Mutational analysis of a minibinder against the exodeoxyribonuclease VII large subunit

The binder covered a surface of the Ruminococcus exodeoxyribonuclease VII large subunit made up of a strand face with mixed nonpolar and charged residues, a helix rich in leucine and methionine, and the loops flanking them. The sequence used may represent a single domain of the protein.

Target sequence: MSSVITVSQLNRYLASKLRSDLKLKGIAVKGEISNFNIHYKSGHAYFTVKDSSSALKAVMFSSSVSRLKFVPEDGMSVLVMGNIEVYERDGVYQIIATEIAPLGVGVMHVQLEQTKKKLEKMGVFDVNKKKKITLVT

Starting binder sequence: SEEQAEYYLAAAYEVFSRAAPNMSDEQRERFHRGAEAFRSSEFDSRERLVHALVMVNFAARFLN

The two are predicted to dock like this:
């Protein structure tokens, strides 16, 4: 009876429910980039992540975009990490992406080598003294 | 390979242990949720390796 609500009230409620759901935070979603576009005023990126049957809208805020070490391109297979949220104005859910990693074999090998060198400089790579790499060197 | 993915997940935890004092509660929780997603994923070994690499680099942002 007292459940008559406005569209804004409903969208705000759904946004709250999704924002509070810990299962929707820090998730990893794989798919193909579509329509990657950086908005010139804000620096935010807007794109779609899709697979053969589904599509998910994605937003990457400018602070996260500035950390990208590659240029995302349409058709690129990626892993996207972030939180699911509702954009209240339009009542659509989306992933707020904080990381994008390419899944292509050649690019993956570059990422692996760069990360390996970082870990070696930090001494983390040697945390397990029984590693084969330590023995080879 | 799956062995590589597990190795870099372990490396992510080591980086996290060093970075955790500089992380907020939310940032630490994001790391833990990423680790849970890794363990429960149906991704192949290559995709899991990429996931582990992302976790290493996320935690590394908060060193010193």
């Amino acid at each position: 009876m007292s459940s008559v609500i406005t569209v804004s009230q409903l969208n705000r409620y759904l946004a709250s429910k999704l924002r509070s759901d810990l299962k929707l935070k820090g998730i990893a979603v794989k798919g193909e980039i579509s329509n990657f576009n950086i908005h010139y005023k804000s620096g935010h990126a807007y794109f779609t992540v899709k697979d053969s049957s589904s599509a998910l809208k994605a937003v990457m805020f400018s602070s996260s975009v500035s950390r990208l070490k590659f240029v995302p391109e349409d058709g690129m297979s990626v892993l996207v990490m972030g939180n699911i949220e509702v954009y209240e104005r339009d009542g659509v859910y989306q992933i707020i992406a904080t990381e994008i990693a390419p899944l292509g074999v050649g690019v993956m090998h570059v990422q692996l080598e760069q990360t390996k060198k970082k870990l070696e400089k930090m001494g983390v790579f040697d945390v397990n003294k029984k590693k084969k790499i330590t023995l080879v060197t | 390979s799956e062995e590589q993915a597990e190795y870099y997940l372990a490396a992510a935890y080591e980086v996290f242990s060093r970075a955790a004092p500089n992380m907020s509660d939310e940032q630490r929780e994001r790391f833990h949720r990423g680790a849970e997603a890794f363990r429960s994923s149906e991704f192949d070994s290559r995709e899991r390796l990429v996931h582990a690499l992302v976790m290493v680099n996320f935690a590394a942002r908060f060193l010193n």

The 64-residue binder had three helices. Helix 3 ran across the target's strands and along its helix, helix 1 met that helix and the following loop, and helix 2 lay near target Leu22, Lys25 and Thr98. All structures and changes in binding were computed, and none was measured. Each variant was built on the current lead, the best design up to that point, and its mutations were carried forward only if predicted binding improved.

(1) Q4L+H51L replaced binder Gln4, which grazed target Leu112 from helix 1, and binder His51, which rested on target Leu79 from helix 3. With these mutations, the binder was predicted to hold the target more firmly, and the variant became the current lead. The new Leu51 contacted both Leu79 and Met81 of the target, whereas binder Leu4 remained peripheral. The backbone of binder Glu42 also gained a hydrogen bond to target Lys30. Leucine probably suited the nonpolar strand patch better than histidine, although neither mutation was tested alone.

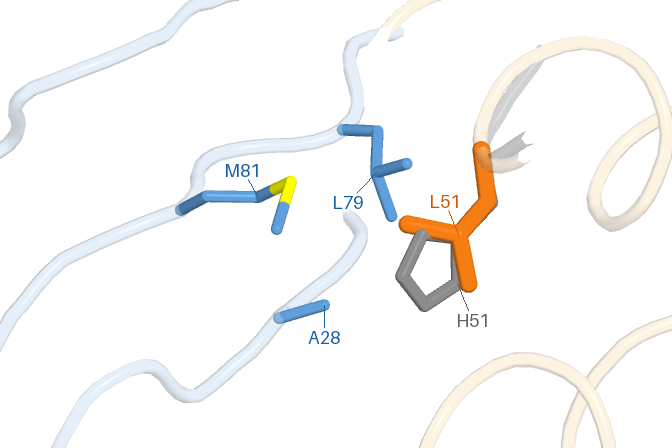
H51L beside target Ala28, Leu79 and Met81, with the old side chain in gray, the new one in orange and target residues in blue. Dashes in these pictures mark polar contacts in a single prediction; a bond that most other predictions lack is treated as absent in the text.

(2) R33A shortened Arg33 in binder helix 2, which hydrogen-bonded to the backbone of target Leu22 and lay against target Gly26. The modelled complex was about as tight as that of the current lead. Alanine kept the glycine contact but lost the hydrogen bond, suggesting that this bond contributed little.

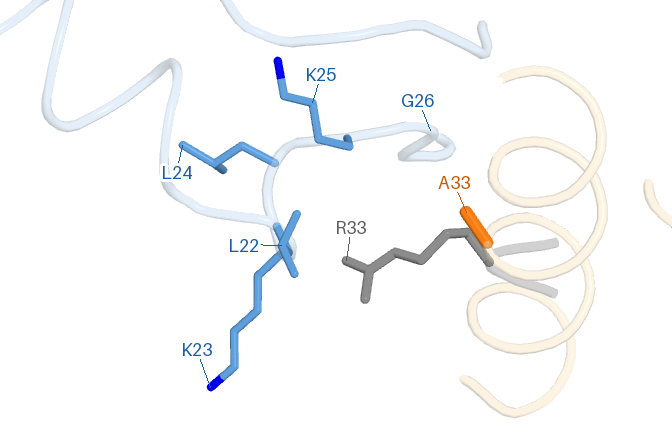
R33A beside the target segment from Leu22 to Gly26.

(3) Y8W+V56I enlarged binder Tyr8 in helix 1, which contacted target Leu112 and Leu119, and binder Val56 in helix 3, which contacted target Thr115 and Leu119. Computed binding was essentially unaltered. Isoleucine kept the valine's partners, while tryptophan exchanged target Leu119 for Lys116, and binder Ala11 also lost its contact with that leucine. The added bulk appeared to rearrange the packing without improving it.

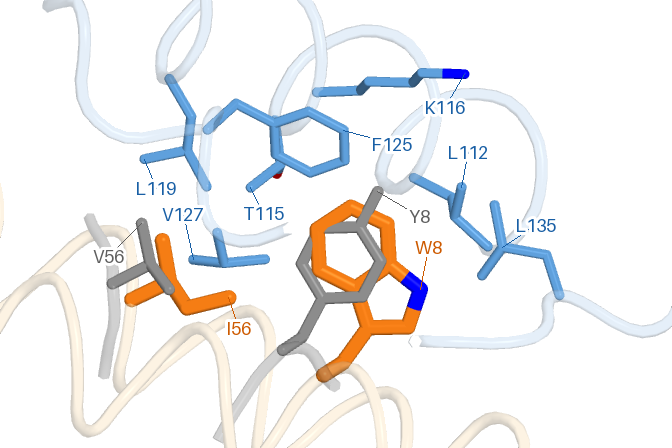
Y8W+V56I with target Leu112, Thr115, Lys116 and Leu119.

(4) Y8F+A11G+R46T altered binder Tyr8, which lay on target Leu112 and Leu119, and its helix 1 neighbor Ala11, which lay on target Leu119 and Phe125. It also replaced Arg46 in binder helix 3, which touched target Met108 and hydrogen-bonded to the backbone of target Leu103. The combination was predicted to be affinity-reducing. Phenylalanine packed broadly, but glycine made only glancing contacts, and threonine kept the methionine contact without the hydrogen bond. The lost interactions or glycine's low helix propensity could each have been responsible.

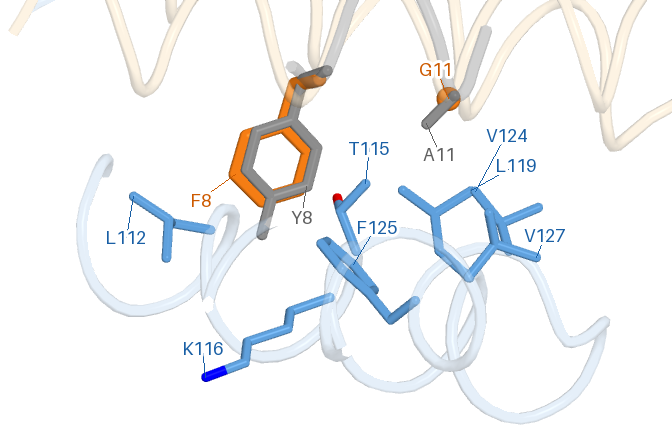
Y8F+A11G with target Leu112, Thr115, Leu119 and Phe125.

(5) E42R+V50H changed binder Glu42, a loop residue whose backbone bonded to target Lys30, and Val50 in binder helix 3, which sat against target Leu103 and Met108. The predicted outcome was a large loss of affinity. The variant could not be placed reliably, so its contacts were unknown. A larger, polar histidine may have fitted the nonpolar site poorly, or the arginine may have been repelled by target Lys30.

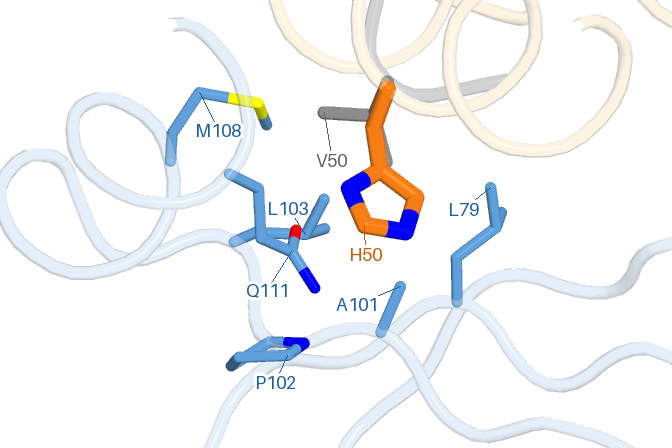
V50H among target Leu79, Leu103, Met108 and Gln111.

(6) A11F put an aromatic ring in place of binder Ala11, whose methyl group met target Leu119 and Phe125. With A11F, the binder was expected to hold the target far less firmly. No dependable bound arrangement emerged. The space between helix 1 and the target was probably too small for phenylalanine, however nonpolar its surroundings.

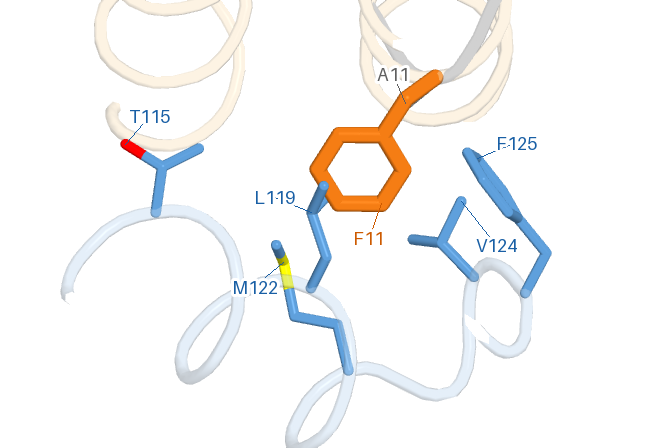
A11F laid onto the current lead's pose, near target Leu119, Met122, Val124 and Phe125.

(7) E3Q+R33K+A37V changed binder Glu3 in helix 1, which had no persistent target contact, and two helix 2 residues. Binder Arg33 engaged target Leu22 and Gly26, and binder Ala37 brushed target Ala28. The predicted complex was about as tight as the current lead's. Lysine reproduced the arginine's contacts, glutamine stayed clear of the target, and valine touched it only lightly, consistent with tolerant positions at or beyond the interface rim.

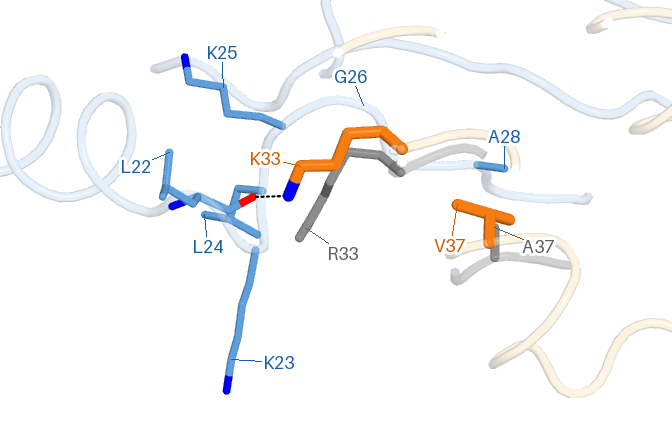
R33K+A37V near target Leu22, Gly26 and Ala28.

(8) A11M+L49F enlarged binder Ala11, which faced target Leu119 and Phe125, and Leu49 in binder helix 3, which lightly touched target Leu112 and Leu135. Computed binding was much weaker, and the binder's position was uncertain. Crowding at position 11 would agree with the A11F result, but a contribution from L49F could not be excluded.

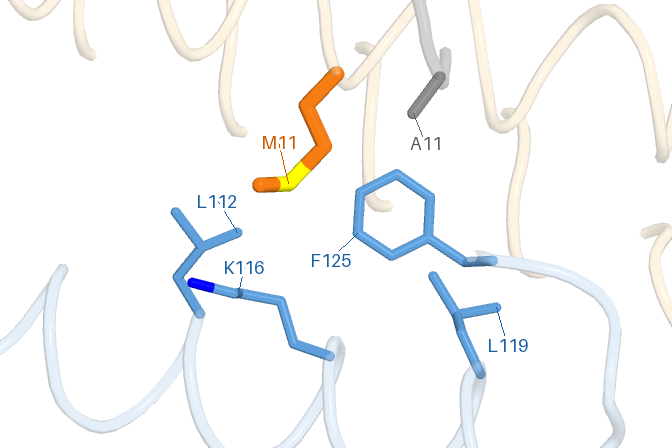
A11M with target Leu112, Lys116, Leu119 and Phe125.

(9) L49Q introduced a polar amide at binder Leu49, which only skimmed target Leu112 and Leu135. The mutation was predicted to be strongly affinity-reducing. Glutamine still grazed target Leu112, while binder Ala11 lost its contact with target Phe125 and binder Arg30 its packing against target Thr98. The local contacts did not explain so large an effect. Leucine may have supported the packing of the binder's own helices.

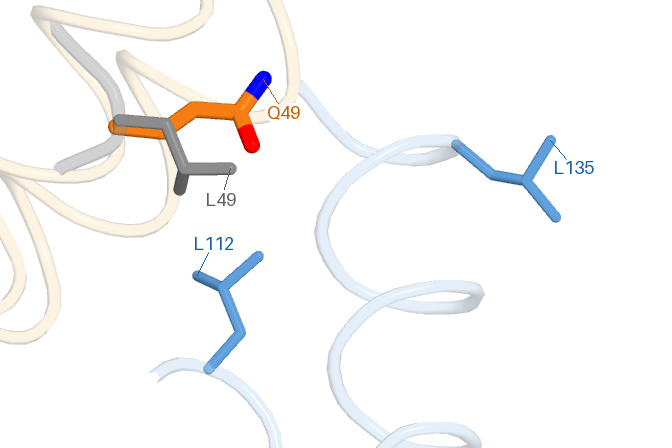
L49Q beside target Leu112 and Leu135.

(10) R18I+R61H replaced two binder arginines. Arg18 in helix 1 hydrogen-bonded to the backbone of target Met122, and Arg61 in helix 3 formed a salt bridge with target Glu99 while lying against the like-charged target Arg67. The prediction was a large loss of affinity. Neither new side chain maintained a target contact. Losing the polar interactions was a plausible cause, although the two mutations were not separated.

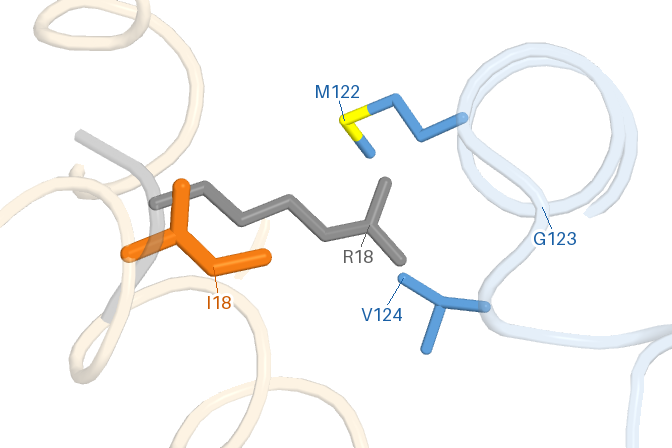
R18I near target Met122, Gly123 and Val124.

(11) L63W enlarged binder Leu63, which rested on target Met122 from the C-terminal loop. With L63W, the binder was modelled as holding the target more firmly, and this variant became the current lead. Tryptophan covered target Met122 and Val124, binder Val15 also reached that valine, and binder Ala60 reached the methionine. The broader nonpolar contact probably accounted for the gain. Binder Arg18 lost its hydrogen bond here, hinting that binder Arg61 had been the more important loss in variant 10.

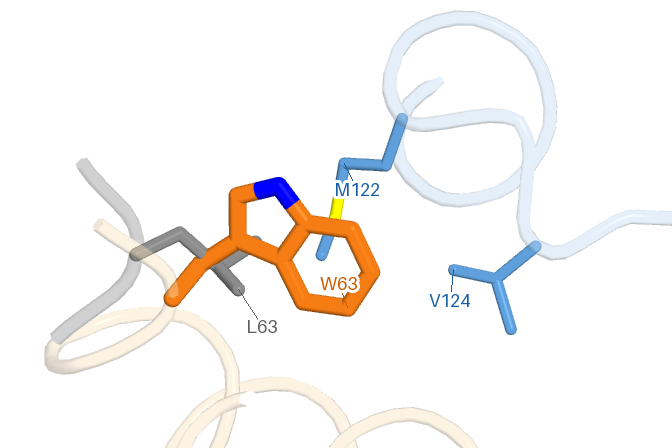
L63W with target Met122 and Val124.

(12) Y8N+R18A+R33T shortened three binder residues: Tyr8, which contacted target Leu112 and Leu119; Arg18, now without a stable partner; and Arg33, which engaged target Leu22 and Gly26. The predicted complex was less tight than the current lead's. Asparagine contacted target Leu135 and Val136 instead, alanine remained unengaged, and threonine bonded to the backbone of target Lys25. Binder Glu14 and Val15 also lost packing contacts. Because position 33 had tolerated other substitutions, removal of the aromatic ring was the likeliest cause, though it was not isolated.

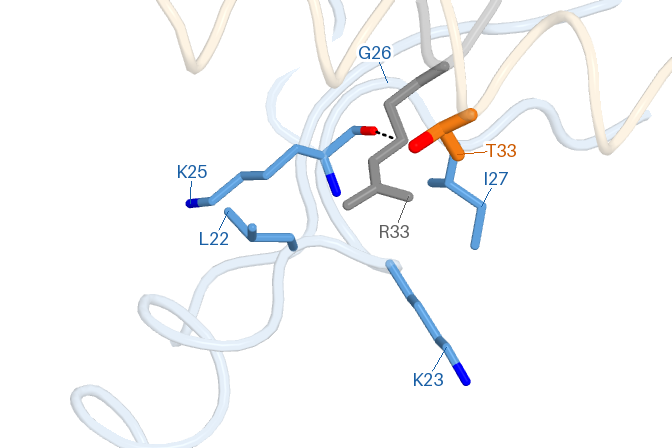
R33T near target Leu22, Lys25, Gly26 and Ile27.

(13) E47K reversed the charge of Glu47 in binder helix 3, which formed a salt bridge with target Lys30 and also touched target Leu103. Much weaker binding was computed. Lysine still lay against both residues, but the salt bridge disappeared, as did the contacts of binder Glu42 and Phe43 with target Lys30. Replacing attraction with repulsion probably unsettled this whole cluster.

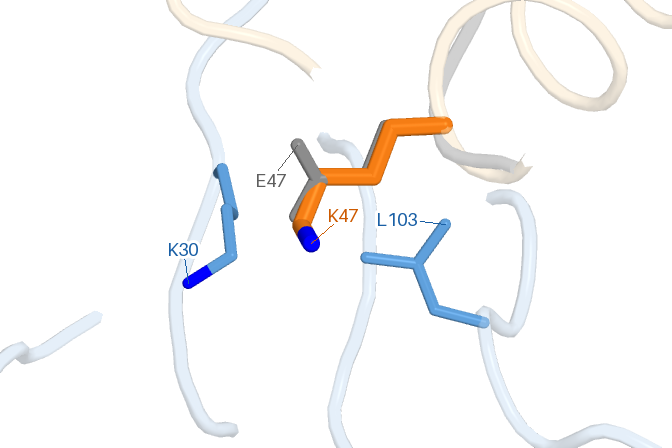
E47K with target Lys30 and Leu103.

(14) R30Y+E47Y replaced Arg30 in binder helix 2, which hydrogen-bonded to target Thr98 and paired with target Glu99 near target Arg67, and binder Glu47, the partner of target Lys30. The pair was predicted to be strongly affinity-reducing. Binder Tyr30 kept the hydrogen bond and met target Gly26 and Met81, while binder Tyr47 lay on target Lys30 and Leu79. Both salt bridges were gone, and aromatic packing apparently did not compensate. Each mutation's share was unresolved.

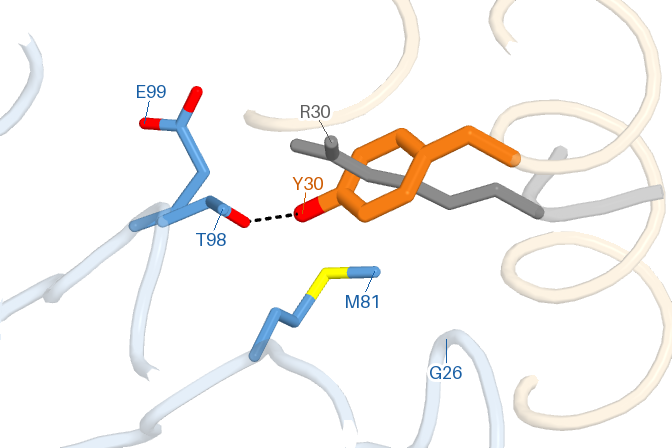
R30Y with target Gly26, Met81, Thr98 and Glu99.

(15) Y7L+E14L+G34Q altered binder helices 1 and 2. Binder Tyr7 bonded to the backbone of target Phe125 and touched target Ile133, binder Glu14 lay on target Val124, and binder Gly34 grazed target Gly26 and Met81. The predicted outcome was a gain of affinity, and the variant became the current lead. The new Leu7 nestled among target Phe125, Ile133 and Leu135, and binder Ala11 regained its contact with that phenylalanine. The other two new side chains made only light contacts. Better nonpolar packing against the target loop was a reasonable explanation, but no single mutation could be credited.

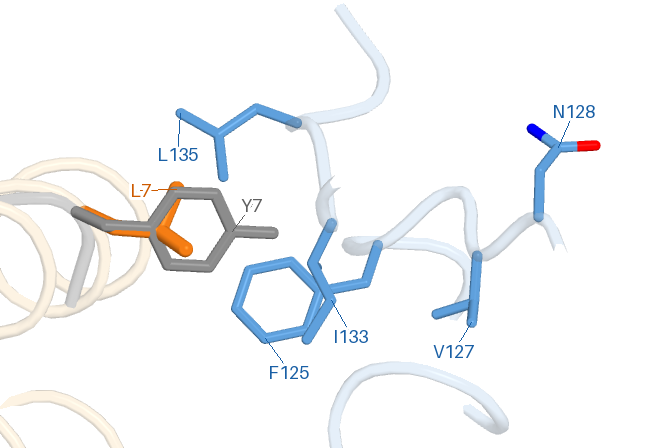
Y7L with target Phe125, Ile133 and Leu135.

(16) Y8R placed a charge at binder Tyr8, which now contacted target Leu112, Thr115, Leu119 and Phe125. With Y8R, the binder was predicted to hold the target far less firmly, and no reliable model of the complex was obtained. Burying a guanidinium group in this largely nonpolar patch was probably costly, in keeping with the result for the variant carrying Y8N.

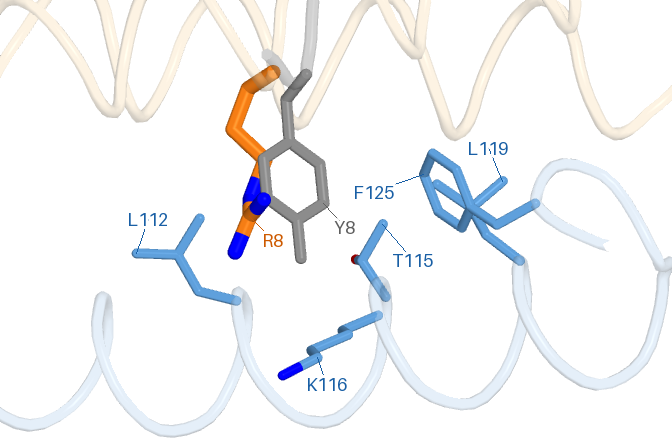
Y8R among target Leu112, Thr115, Lys116, Leu119 and Phe125.

The best design overall was variant 15, which carried Q4L+Y7L+E14L+G34Q+H51L+L63W. It was predicted to bind far more tightly than the starting design, and its interface was modelled with confidence.

Final binder sequence: SEELAELYLAAAYLVFSRAAPNMSDEQRERFHRQAEAFRSSEFDSRERLVLALVMVNFAARFWN

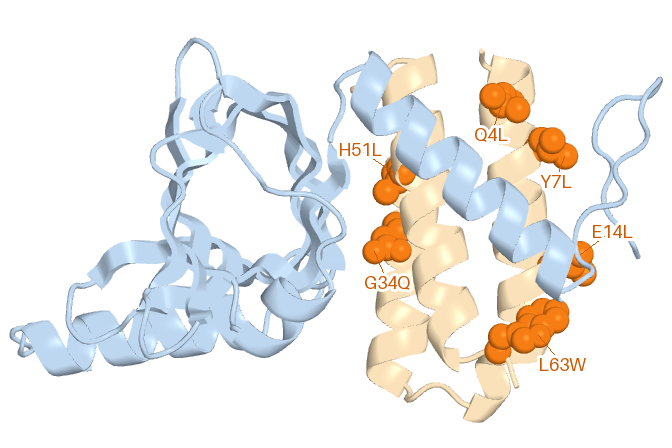
The final complex, with the target in pale blue, the binder in pale orange and the side chains that differ from the start as orange spheres.

Taken together, the predictions favored a nonpolar center on the binder. Along the target helix and following loop, this meant an aromatic residue at binder position 8, alanine at 11, tryptophan at 63 and leucine at 49, supported by binder Leu53 and Val56. Binder Val50 bridged the target's strands and helix, and leucines at binder positions 7 and 51 appeared in favorable combinations. Around this center, the predictions favored retaining binder Glu47 opposite target Lys30, and binder Arg30 and Arg61 near target Thr98 and Glu99. Binder Asn57, which was never varied, hydrogen-bonded to target Thr115 and Lys118, while binder position 33 tolerated change. The predictions disfavored bulk at binder position 11, polar or charged replacements at 8 and 49 (and possibly 50), and loss of the complementary charges facing the target's strands.